# A nanobody interface on a bacterial DUF559 domain

An arginine on a β-strand, flanked in sequence by hydrophobic residues, is the most distinctive feature of this site on a bacterial DUF559 domain-containing protein. The binder is a 118-residue nanobody (VHH), numbered sequentially along its chain, as is the target, with no antibody scheme applied. All structures here are computed, and changes in binding express a model's assessment of each interface, not a measurement.

Target sequence: MTQLYNKDSEKEKRRLLRQNITKCETLLWEKLRDRQLENCKFRRQYSVDKFVIDFYSPELRLAIEIDGESHFEKGAVEYDKARQEFIESAKITFIRFTNNDVYGNFSGVLESIAEKIRELRE

Starting nanobody: QVQLVETGGGLVQAGGSLRLSCATSGFSVSNYPMGWYRQAPGKERELVASITVVGNTKYADSVKGRFTISRDNAKNTISLEMNSLKPDDTAVYYCNILLGYYGGEENWGQGTQVTVSS

Predicted structure:
């Protein structure tokens, strides 16, 4: 009984976290698409080797990710480590934001990306 | 290779202050959420402060109002200003990319000891 209630509660918590990440990804894409930010082309859900990157600029080798609070679960940490080791070996610059950053300071997220674009260009 | 080097620890009397510094290399502190952790003997390592790429900060309840995390992108460093220190703050302090992101579990530095005497 108690274990079943805890399982249902954890399942609903995970569902809500995933929905929040998806909303944040949609918000950011609406400002990155069509070269809207610093005339930089981004692709979403871009495959590199066996990994998928939320947003990627081939011009700059710049990867952008939005991470939710469930990102800190144990299994997610090991997967993320392997992924990041690959990204470093491919010389990809990687910027990671939280969903709270996107909701609470979206303009700061956009400015941080714009600054990185300008930095990587020269 | 990601490297983190913590400095600034020492022995201080209760009520005193210390400023910790974390020199990083192999990545840019401007690209990742960063954190300060501490580990007292016999206890698990705990997050005491974090700062996101856009500058949002969070603090453990035990250090709120006393500790301030900051980042210097030009020097590629993270700092922790610790004021009103208490004996319970005695621990080895570590900086890292916020756990759950890549590199955190294999790139720990040696840490810097903070000892607060009563």
């Amino acid at each position: 009984m108690t274990q079943l209630y805890n399982k249902d509660s954890e399942k609903e918590k995970r569902r809500l976290l995933r929905q929040n990440i998806t909303k944040c990804e949609t918000l950011l894409w609406e400002k990155l698409r069509d070269r809207q930010l610093e005339n930089c082309k981004f692709r979403r859900q871009y495959s590199v080797d066996k990994f998928v990157i939320d947003f990627y600029s081939p011009e700059l080798r710049l990867a952008i990710e939005i991470d939710g609070e469930s990102h800190f679960e144990k299994g997610a940490v090991e997967y993320d480590k392997a992924r990041q080791e690959f990204i470093e070996s491919a010389k990809i610059t990687f910027i990671r934001f939280t969903n709270n950053d996107v909701y609470g300071n979206f303009s700061g997220v956009l400015e941080s990306i714009a600054e990185k674009i300008r930095e990587l260009r020269e | 290779q990601v490297q983190l080097v913590e400095t600034g620890g020492g022995l201080v009397q209760a009520g005193g202050s210390l400023r910790l510094s974390c020199a990083t290399s192999g990545f840019s502190v401007s690209n990742y959420p960063m954190g300060w952790y501490r580990q007292a003997p016999g206890k698990e390592r705990e997050l005491v402060a974090s700062i996101t790429v856009v500058g949002n900060t969070k603090y453990a309840d035990s250090v709120k109002g006393r500790f301030t995390i900051s980042r210097d992108n030009a020097k590629n460093t993270i700092s922790l200003e610790m004021n009103s220190l208490k004996p319970d703050d005695t621990a080895v302090y570590y900086c890292n990319i916020l756990l759950g992101y890549y590199g955190g579990e294999e790139n720990w530095g040696q840490g810097t000891q903070v000892t607060v005497s009563s």

That arginine is target R96. In the starting model, the nanobody's first binding loop, CDR1, lies along the strand that carries it. CDR2 covers target I95 and F97 and reaches the neighbouring helices, while CDR3 meets a polar flank that includes target D67, Q84 and E88. Each variant is made from, and compared with, the best design so far, called the working design.

## The loops across the target's strand and helices

The first variant, N31A + P33I + Y101F, is predicted to bind worse and has no reliable pose. In CDR1, N31 originally hydrogen-bonds to target K116 and pairs backbone to backbone with R96, against which P33 rests. Y101, in CDR3, touches target D67 and R96. The substitutions remove two polar groups and proline's backbone constraint, but their effects cannot be separated.

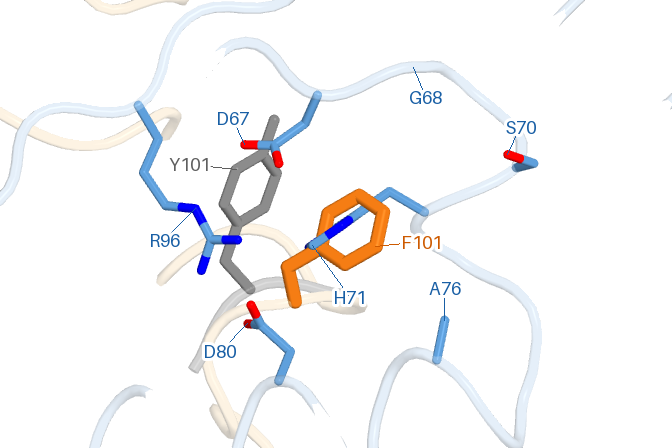
Y101F, overlaid on the earlier pose near target D67 and R96, with the old side chain gray, the new one orange and target residues blue. Each close-up shows one of several predicted models, with close polar atoms joined by dashes; some don't hold up in repeat predictions, and the text doesn't count them.

With V53D in CDR2, predicted affinity falls sharply. Valine lies against target I95 and F97, whereas the variant cannot be placed with confidence. Burying a carboxylate against these hydrophobic side chains would mean shedding its water with little compensation, a likely source of the loss.

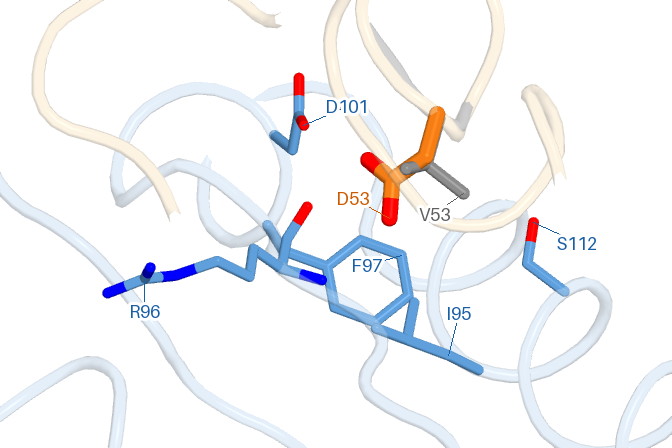
V53D beside target I95 and F97, superimposed on the earlier pose.

T52K, next door, is predicted to diminish binding greatly. Threonine fits against target D101, on a helix, and hydrogen-bonds to it. Lysine might seem a natural partner for an aspartate, yet no dependable pose emerges. It is probably too long for a contact made at such close range.

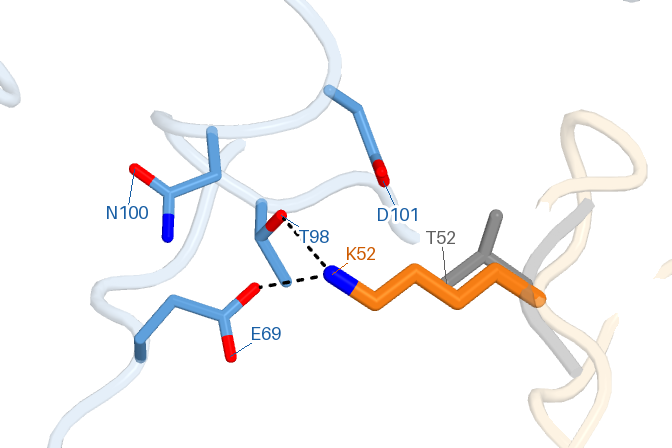
T52K with target T98, N100 and D101.

Predicted binding is essentially unchanged by G100T in CDR3. Glycine's backbone hydrogen bond to target H71 gives way to a threonine contact with F72, and binder Y102 additionally meets target K81 and E85. The exchange appears to be even, and the starting sequence remains the working design.

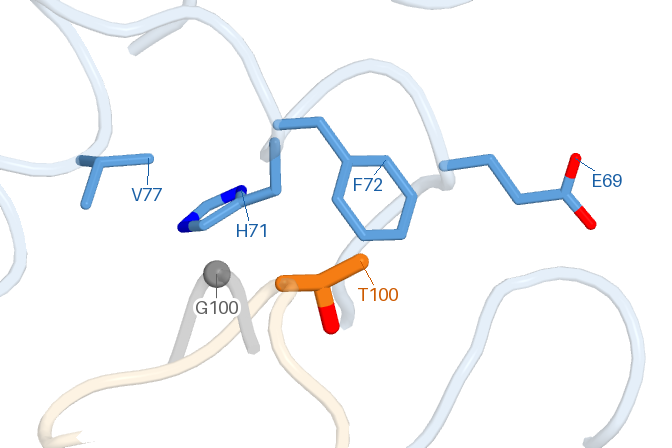
G100T near target H71 and F72.

V54F is predicted to bind much worse. This CDR2 valine nestles among target F97, D101, N105, G108 and V109, where strand and helices meet. With phenylalanine the pose becomes uncertain, which suggests that the hollow beside the glycine cannot accommodate an aromatic ring, however hydrophobic.

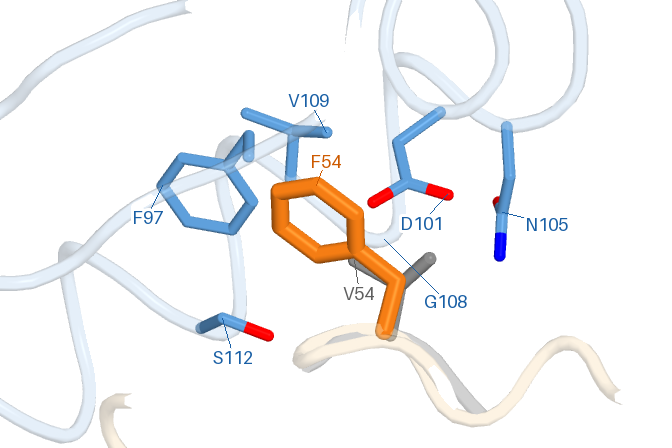
V54F laid onto the earlier pose among target F97, D101, N105, G108 and V109.

Predicted affinity drops steeply with V53S, which also lacks a trustworthy pose. Serine is small and neutral, so the charge of aspartate cannot be the whole difficulty at this position. Both substitutions take away the nonpolar surface that valine presents to target I95 and F97, and that is the likelier common cause.

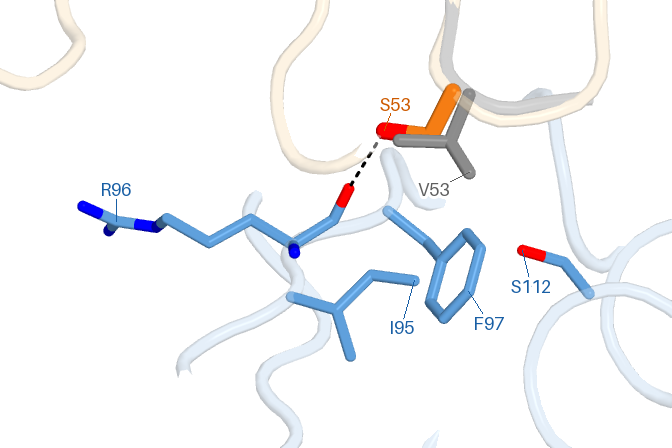
V53S facing target I95 and F97.

In CDR1, Y32K greatly reduces predicted binding. The tyrosine ring lies against target F94 and R96, offering a broad surface suited to both an aromatic and an arginine. Lysine lacks that surface and would bring a positive charge close to R96. Either could explain why the model no longer settles on a pose.

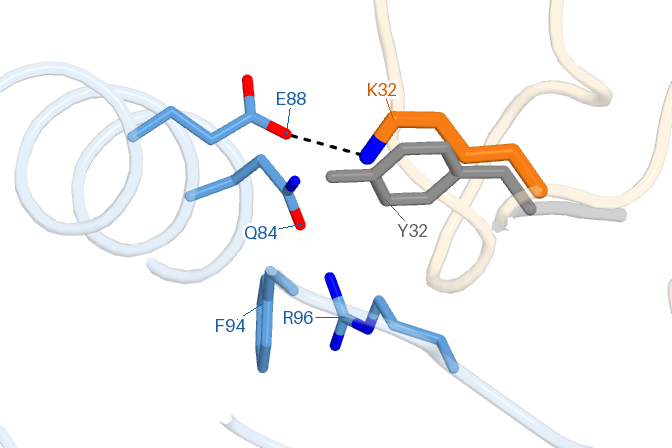
Y32K near target F94 and R96.

V54R is predicted to weaken binding severely, with no convincing placement of the nanobody. Although target D101 offers an opposite charge nearby, arginine would have to fit the space that valine occupies between F97 and G108. As with phenylalanine, excess size is a plausible explanation. The working design is still the starting one.

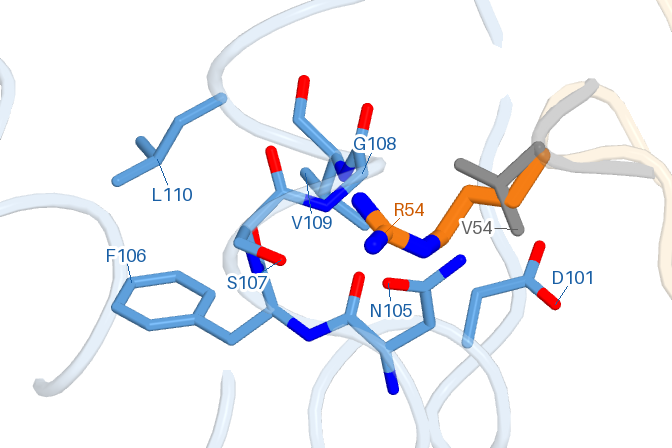
V54R overlaid on the earlier pose beside target D101, N105, G108 and V109.

## CDR3 and the polar flank

Y102K leaves predicted binding about where it was. Tyrosine rests on the target helix at Q84 and E88 and hydrogen-bonds to the glutamate, while lysine, in a shifted pose, only grazes D80. The tyrosine's helix contacts thus seem dispensable in this arrangement, and the substitution is not kept.

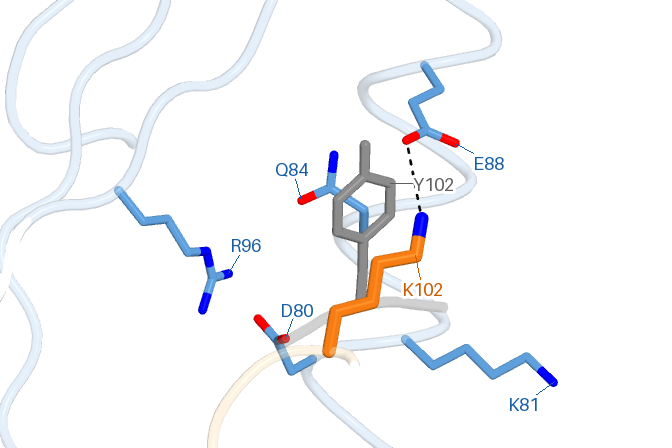
Y102K with target D80, Q84 and E88.

With Y101Q, predicted affinity rises sharply. Tyrosine lay against target D67 and R96, whereas glutamine only brushes D67 and D80, so its own contacts do not explain the gain. The pose shifts, however, bringing binder L47, K58 and A60 against target F72. Binder Y102 now hydrogen-bonds to target E65 and R83 and lies against F94 and R96. Removing the ring at position 101 may allow this seating, and the variant becomes the working design.

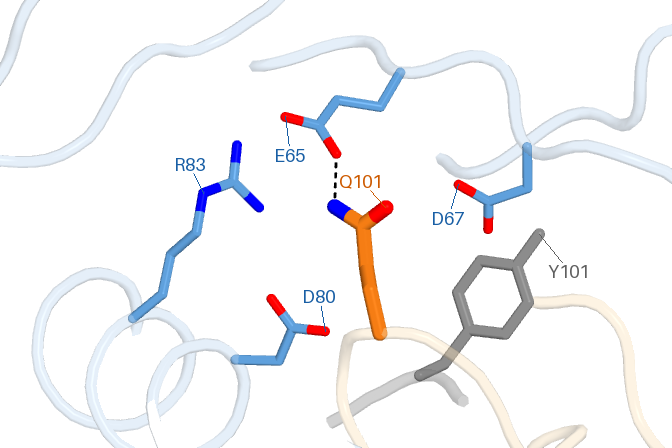
Y101Q near target D67 and D80, with the old binder laid onto the new pose.

K58E + L98D + Y102R is predicted to boost binding further. In CDR2, K58 had paired with target E69 and touched F72; glutamate makes no persistent contact, and binder L47 and A60 also leave F72 as the pose shifts. In CDR3, the backbone hydrogen bond from L98 to target R96 is replaced by a salt bridge from D98. R102 turns tyrosine's hydrogen bond with target E65 into a salt bridge and lies along R83, I87 and F94. Two complementary charge pairs offer a plausible explanation, although no single substitution can be credited. All three are carried forward.

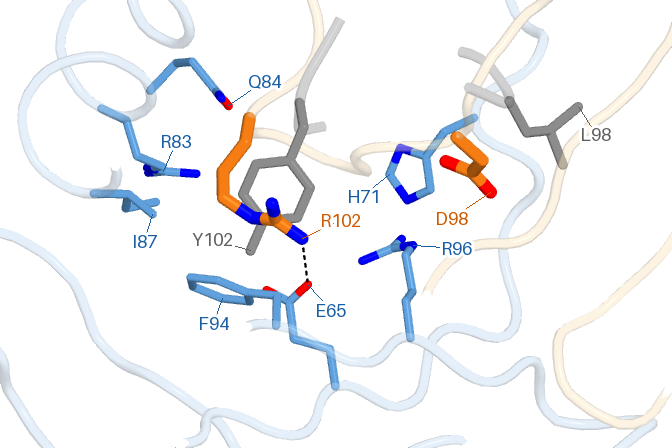
Y102R and L98D with target E65, R83, I87, F94 and R96.

R102F is predicted to bind far worse. Phenylalanine cannot form the salt bridge to target E65, and it leaves R83, I87 and F94 for E88. The nanobody moves, gaining contacts with target H71 and F72 but losing those of binder N31 with F94 and I95 and of Y32 with R96. Arginine therefore seems to help hold CDR1 on the strand as well.

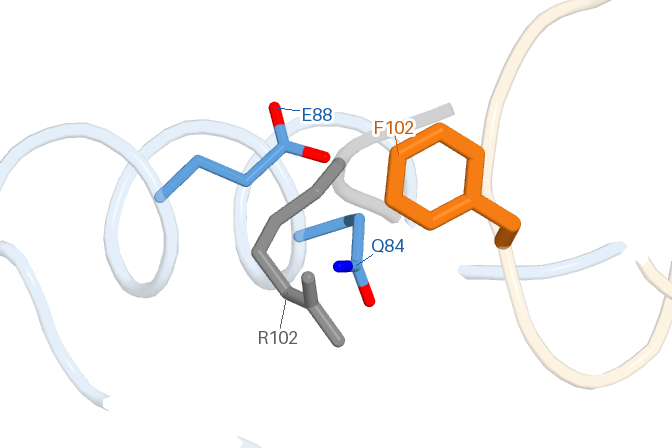
R102F near target Q84 and E88, with the old binder superimposed on the new pose.

## The central strand and its surroundings

Predicted binding is reduced by V53I in CDR2. Valine touches both target I95 and F97, but isoleucine retains only F97, and a new contact between binder D98 and target R96 does not compensate. Since this substitution preserves hydrophobicity, the position appears sensitive to shape as well as polarity.

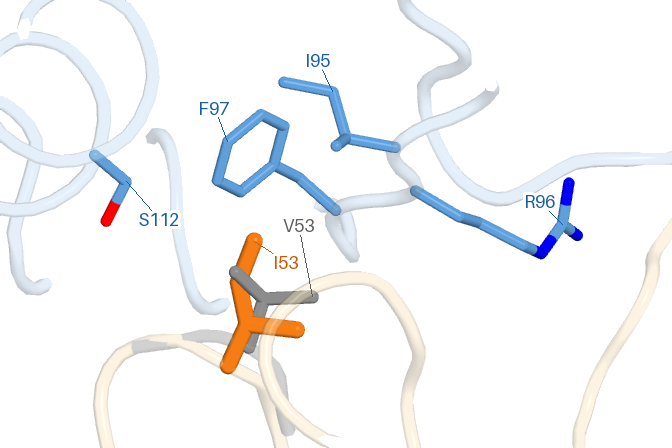
V53I beside target I95 and F97.

L99F, in CDR3, lowers predicted affinity. Leucine hardly reaches target R96, while phenylalanine finds a contact with Q84. Binder D98, however, trades its salt bridge for hydrogen bonds to target H71 and, through the backbone, R96, and binder R102 loses I87 and F94. The larger ring seems to gain its contact at its neighbours' expense.

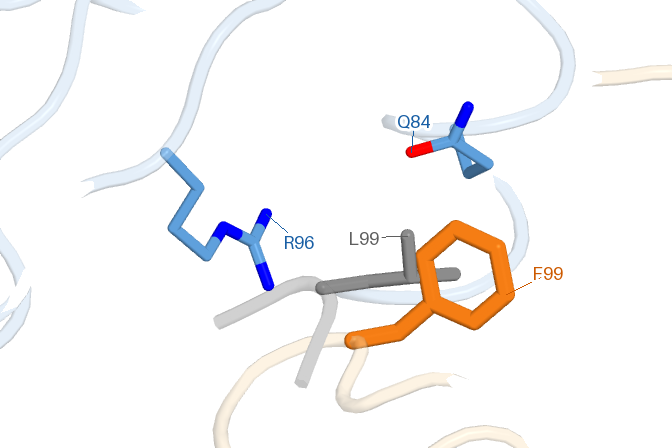
L99F with target Q84 and R96.

For G35A + N56L + R102I, predicted affinity falls a long way. Position 35, at the end of CDR1, has no lasting target contact in either form. In CDR2, leucine lies against target N100 and D101, where asparagine only skimmed D101. Isoleucine at 102 gives up target E65, R83, I87 and F94 for a faint touch on E78. The pose shifts, breaking the D98 salt bridge and the hydrogen bond from binder N31 to the F94 backbone. The resemblance to R102F points toward position 102, without isolating it.

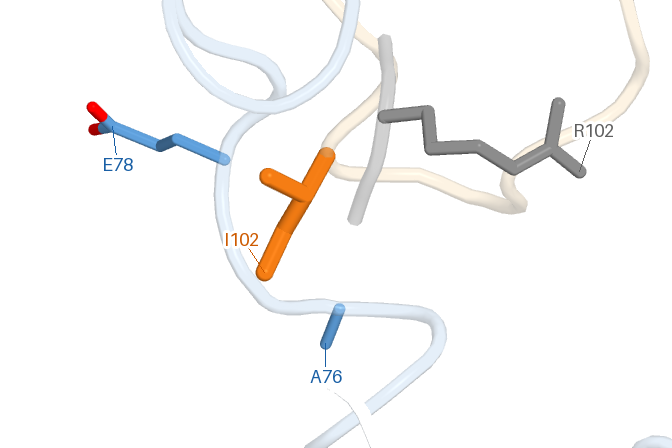
R102I near target A76 and E78, with the old binder placed on the new pose.

G35A alone makes no appreciable difference to predicted binding. The pose shifts, but neither residue steadily engages the target. The added methyl group appears tolerated, so the preceding loss more probably comes from N56L, R102I or the combination. Glycine stays in the working design.

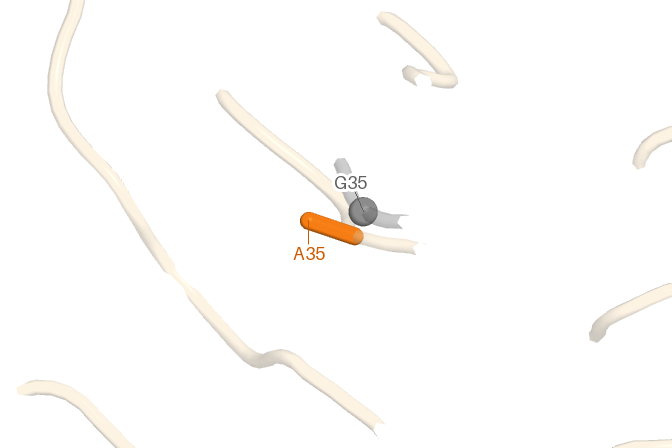
G35A, with no target residue close enough to be drawn.

Predicted binding also holds level with E105I in CDR3. Glutamate scarcely touches target V77, and isoleucine scarcely touches Q84. In the shifted pose, binder L47 and E58 reach target F72 and the Q101 backbone hydrogen-bonds to target D67, while D98 loses its salt bridge and R102 leaves R83 and I87. These changes apparently balance, and the substitution is set aside.

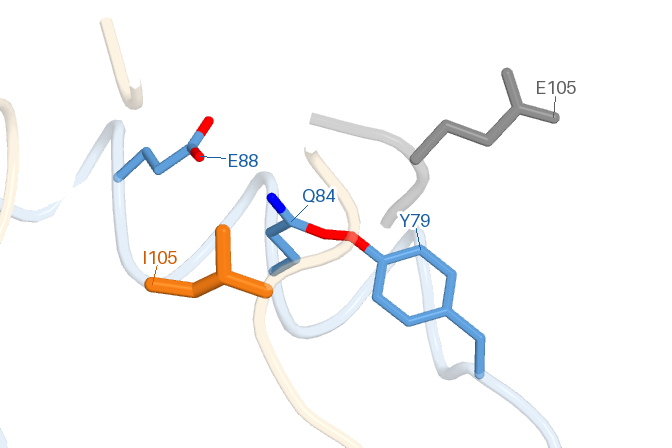
E105I near target Q84, with the old binder overlaid on the new pose.

## The helical faces beside CDR2 and CDR3

V54P is predicted to improve binding. Proline keeps valine's contacts with target F97, D101 and G108, though not V109. Binder N56 gains a hydrogen bond to target N105, and binder D98 settles against R96. Unlike phenylalanine or arginine, proline is compact enough to suit the hollow, and its ring may also steady the CDR2 backbone. This variant becomes the working design.

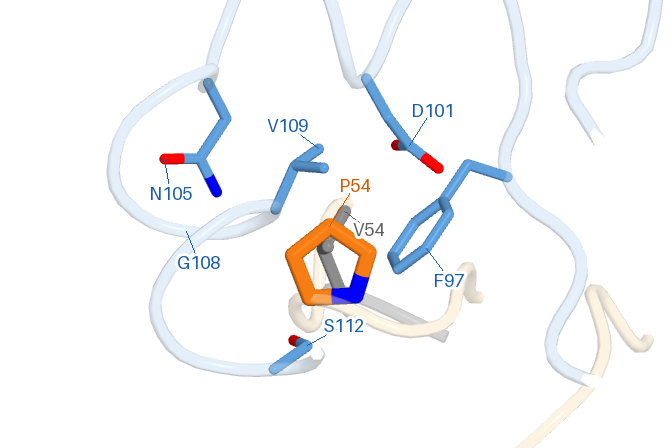
V54P among target F97, D101, N105 and G108.

With R102L, predicted affinity falls. Arginine's salt bridge to target E65 and its contacts with I87 and F94 give way to a leucine contact with H71. As the pose shifts, binder L99 meets target R96, but D98 loses its hold on that residue. A purely hydrophobic side chain again seems unable to keep CDR3 seated, and arginine is retained.

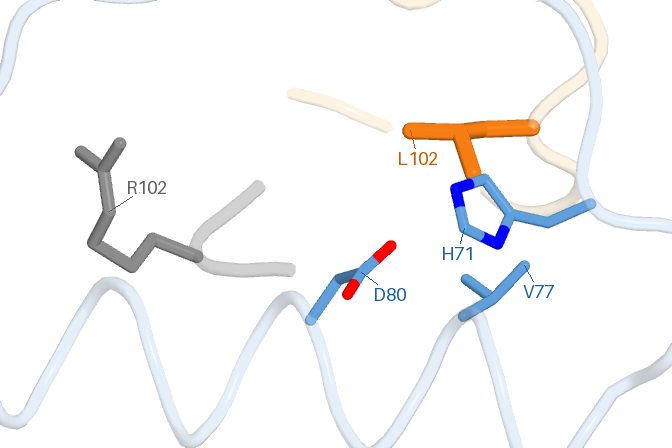
R102L near target H71, V77 and D80, with the old binder laid onto the new pose.

## What the target asks of a binder

The best design overall carries V54P + K58E + L98D + Y101Q + Y102R. It has a confidently modelled interface and is predicted to bind far better than the starting nanobody.

Final nanobody: QVQLVETGGGLVQAGGSLRLSCATSGFSVSNYPMGWYRQAPGKERELVASITVPGNTEYADSVKGRFTISRDNAKNTISLEMNSLKPDDTAVYYCNIDLGQRGGEENWGQGTQVTVSS

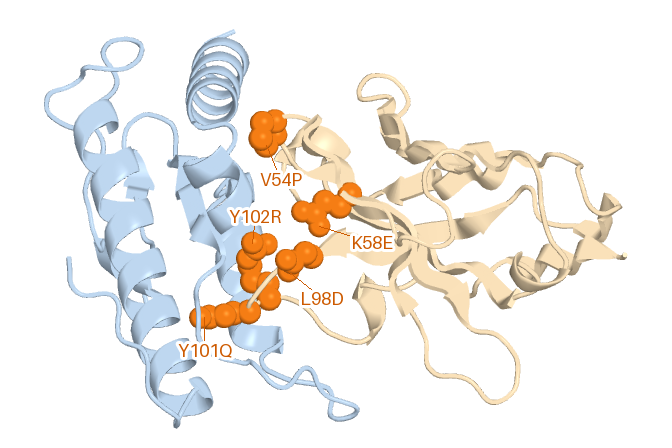
The whole final complex, with the target pale blue, the binder pale orange and side chains that differ from the start as orange spheres.

The predictions favor a binder that covers the target strand from F94 to T98. In CDR1, N31 supplies hydrogen bonds to the strand's backbone and to K116, while aromatic Y32 and P33 lie against R96. Of these, only the tyrosine is probed alone. In CDR2, they favor a close fit: threonine at 52 for target D101, valine at 53 for I95 and F97, and compact proline at 54 beside G108, with binder N56 hydrogen-bonding to target D101 and N105.

In CDR3, the predictions favor glutamine over tyrosine at 101 and, in the resulting pose, arginine at 102, whose charged tip pairs with target E65 while the side chain rests on I87 and F94. Aspartate at 98 complements target R96, although it also lies near the like-charged D67, and its benefit, like that of E58, is never isolated.

The changes to avoid, by these predictions, are lysine at 32 or 52, polar or larger residues at 53, bulky ones at 54, phenylalanine at 99 and purely hydrophobic replacements for R102. Added contacts at the rim, such as those with target F72, appear to be worth little when they come at the cost of the nanobody's hold on the central strand.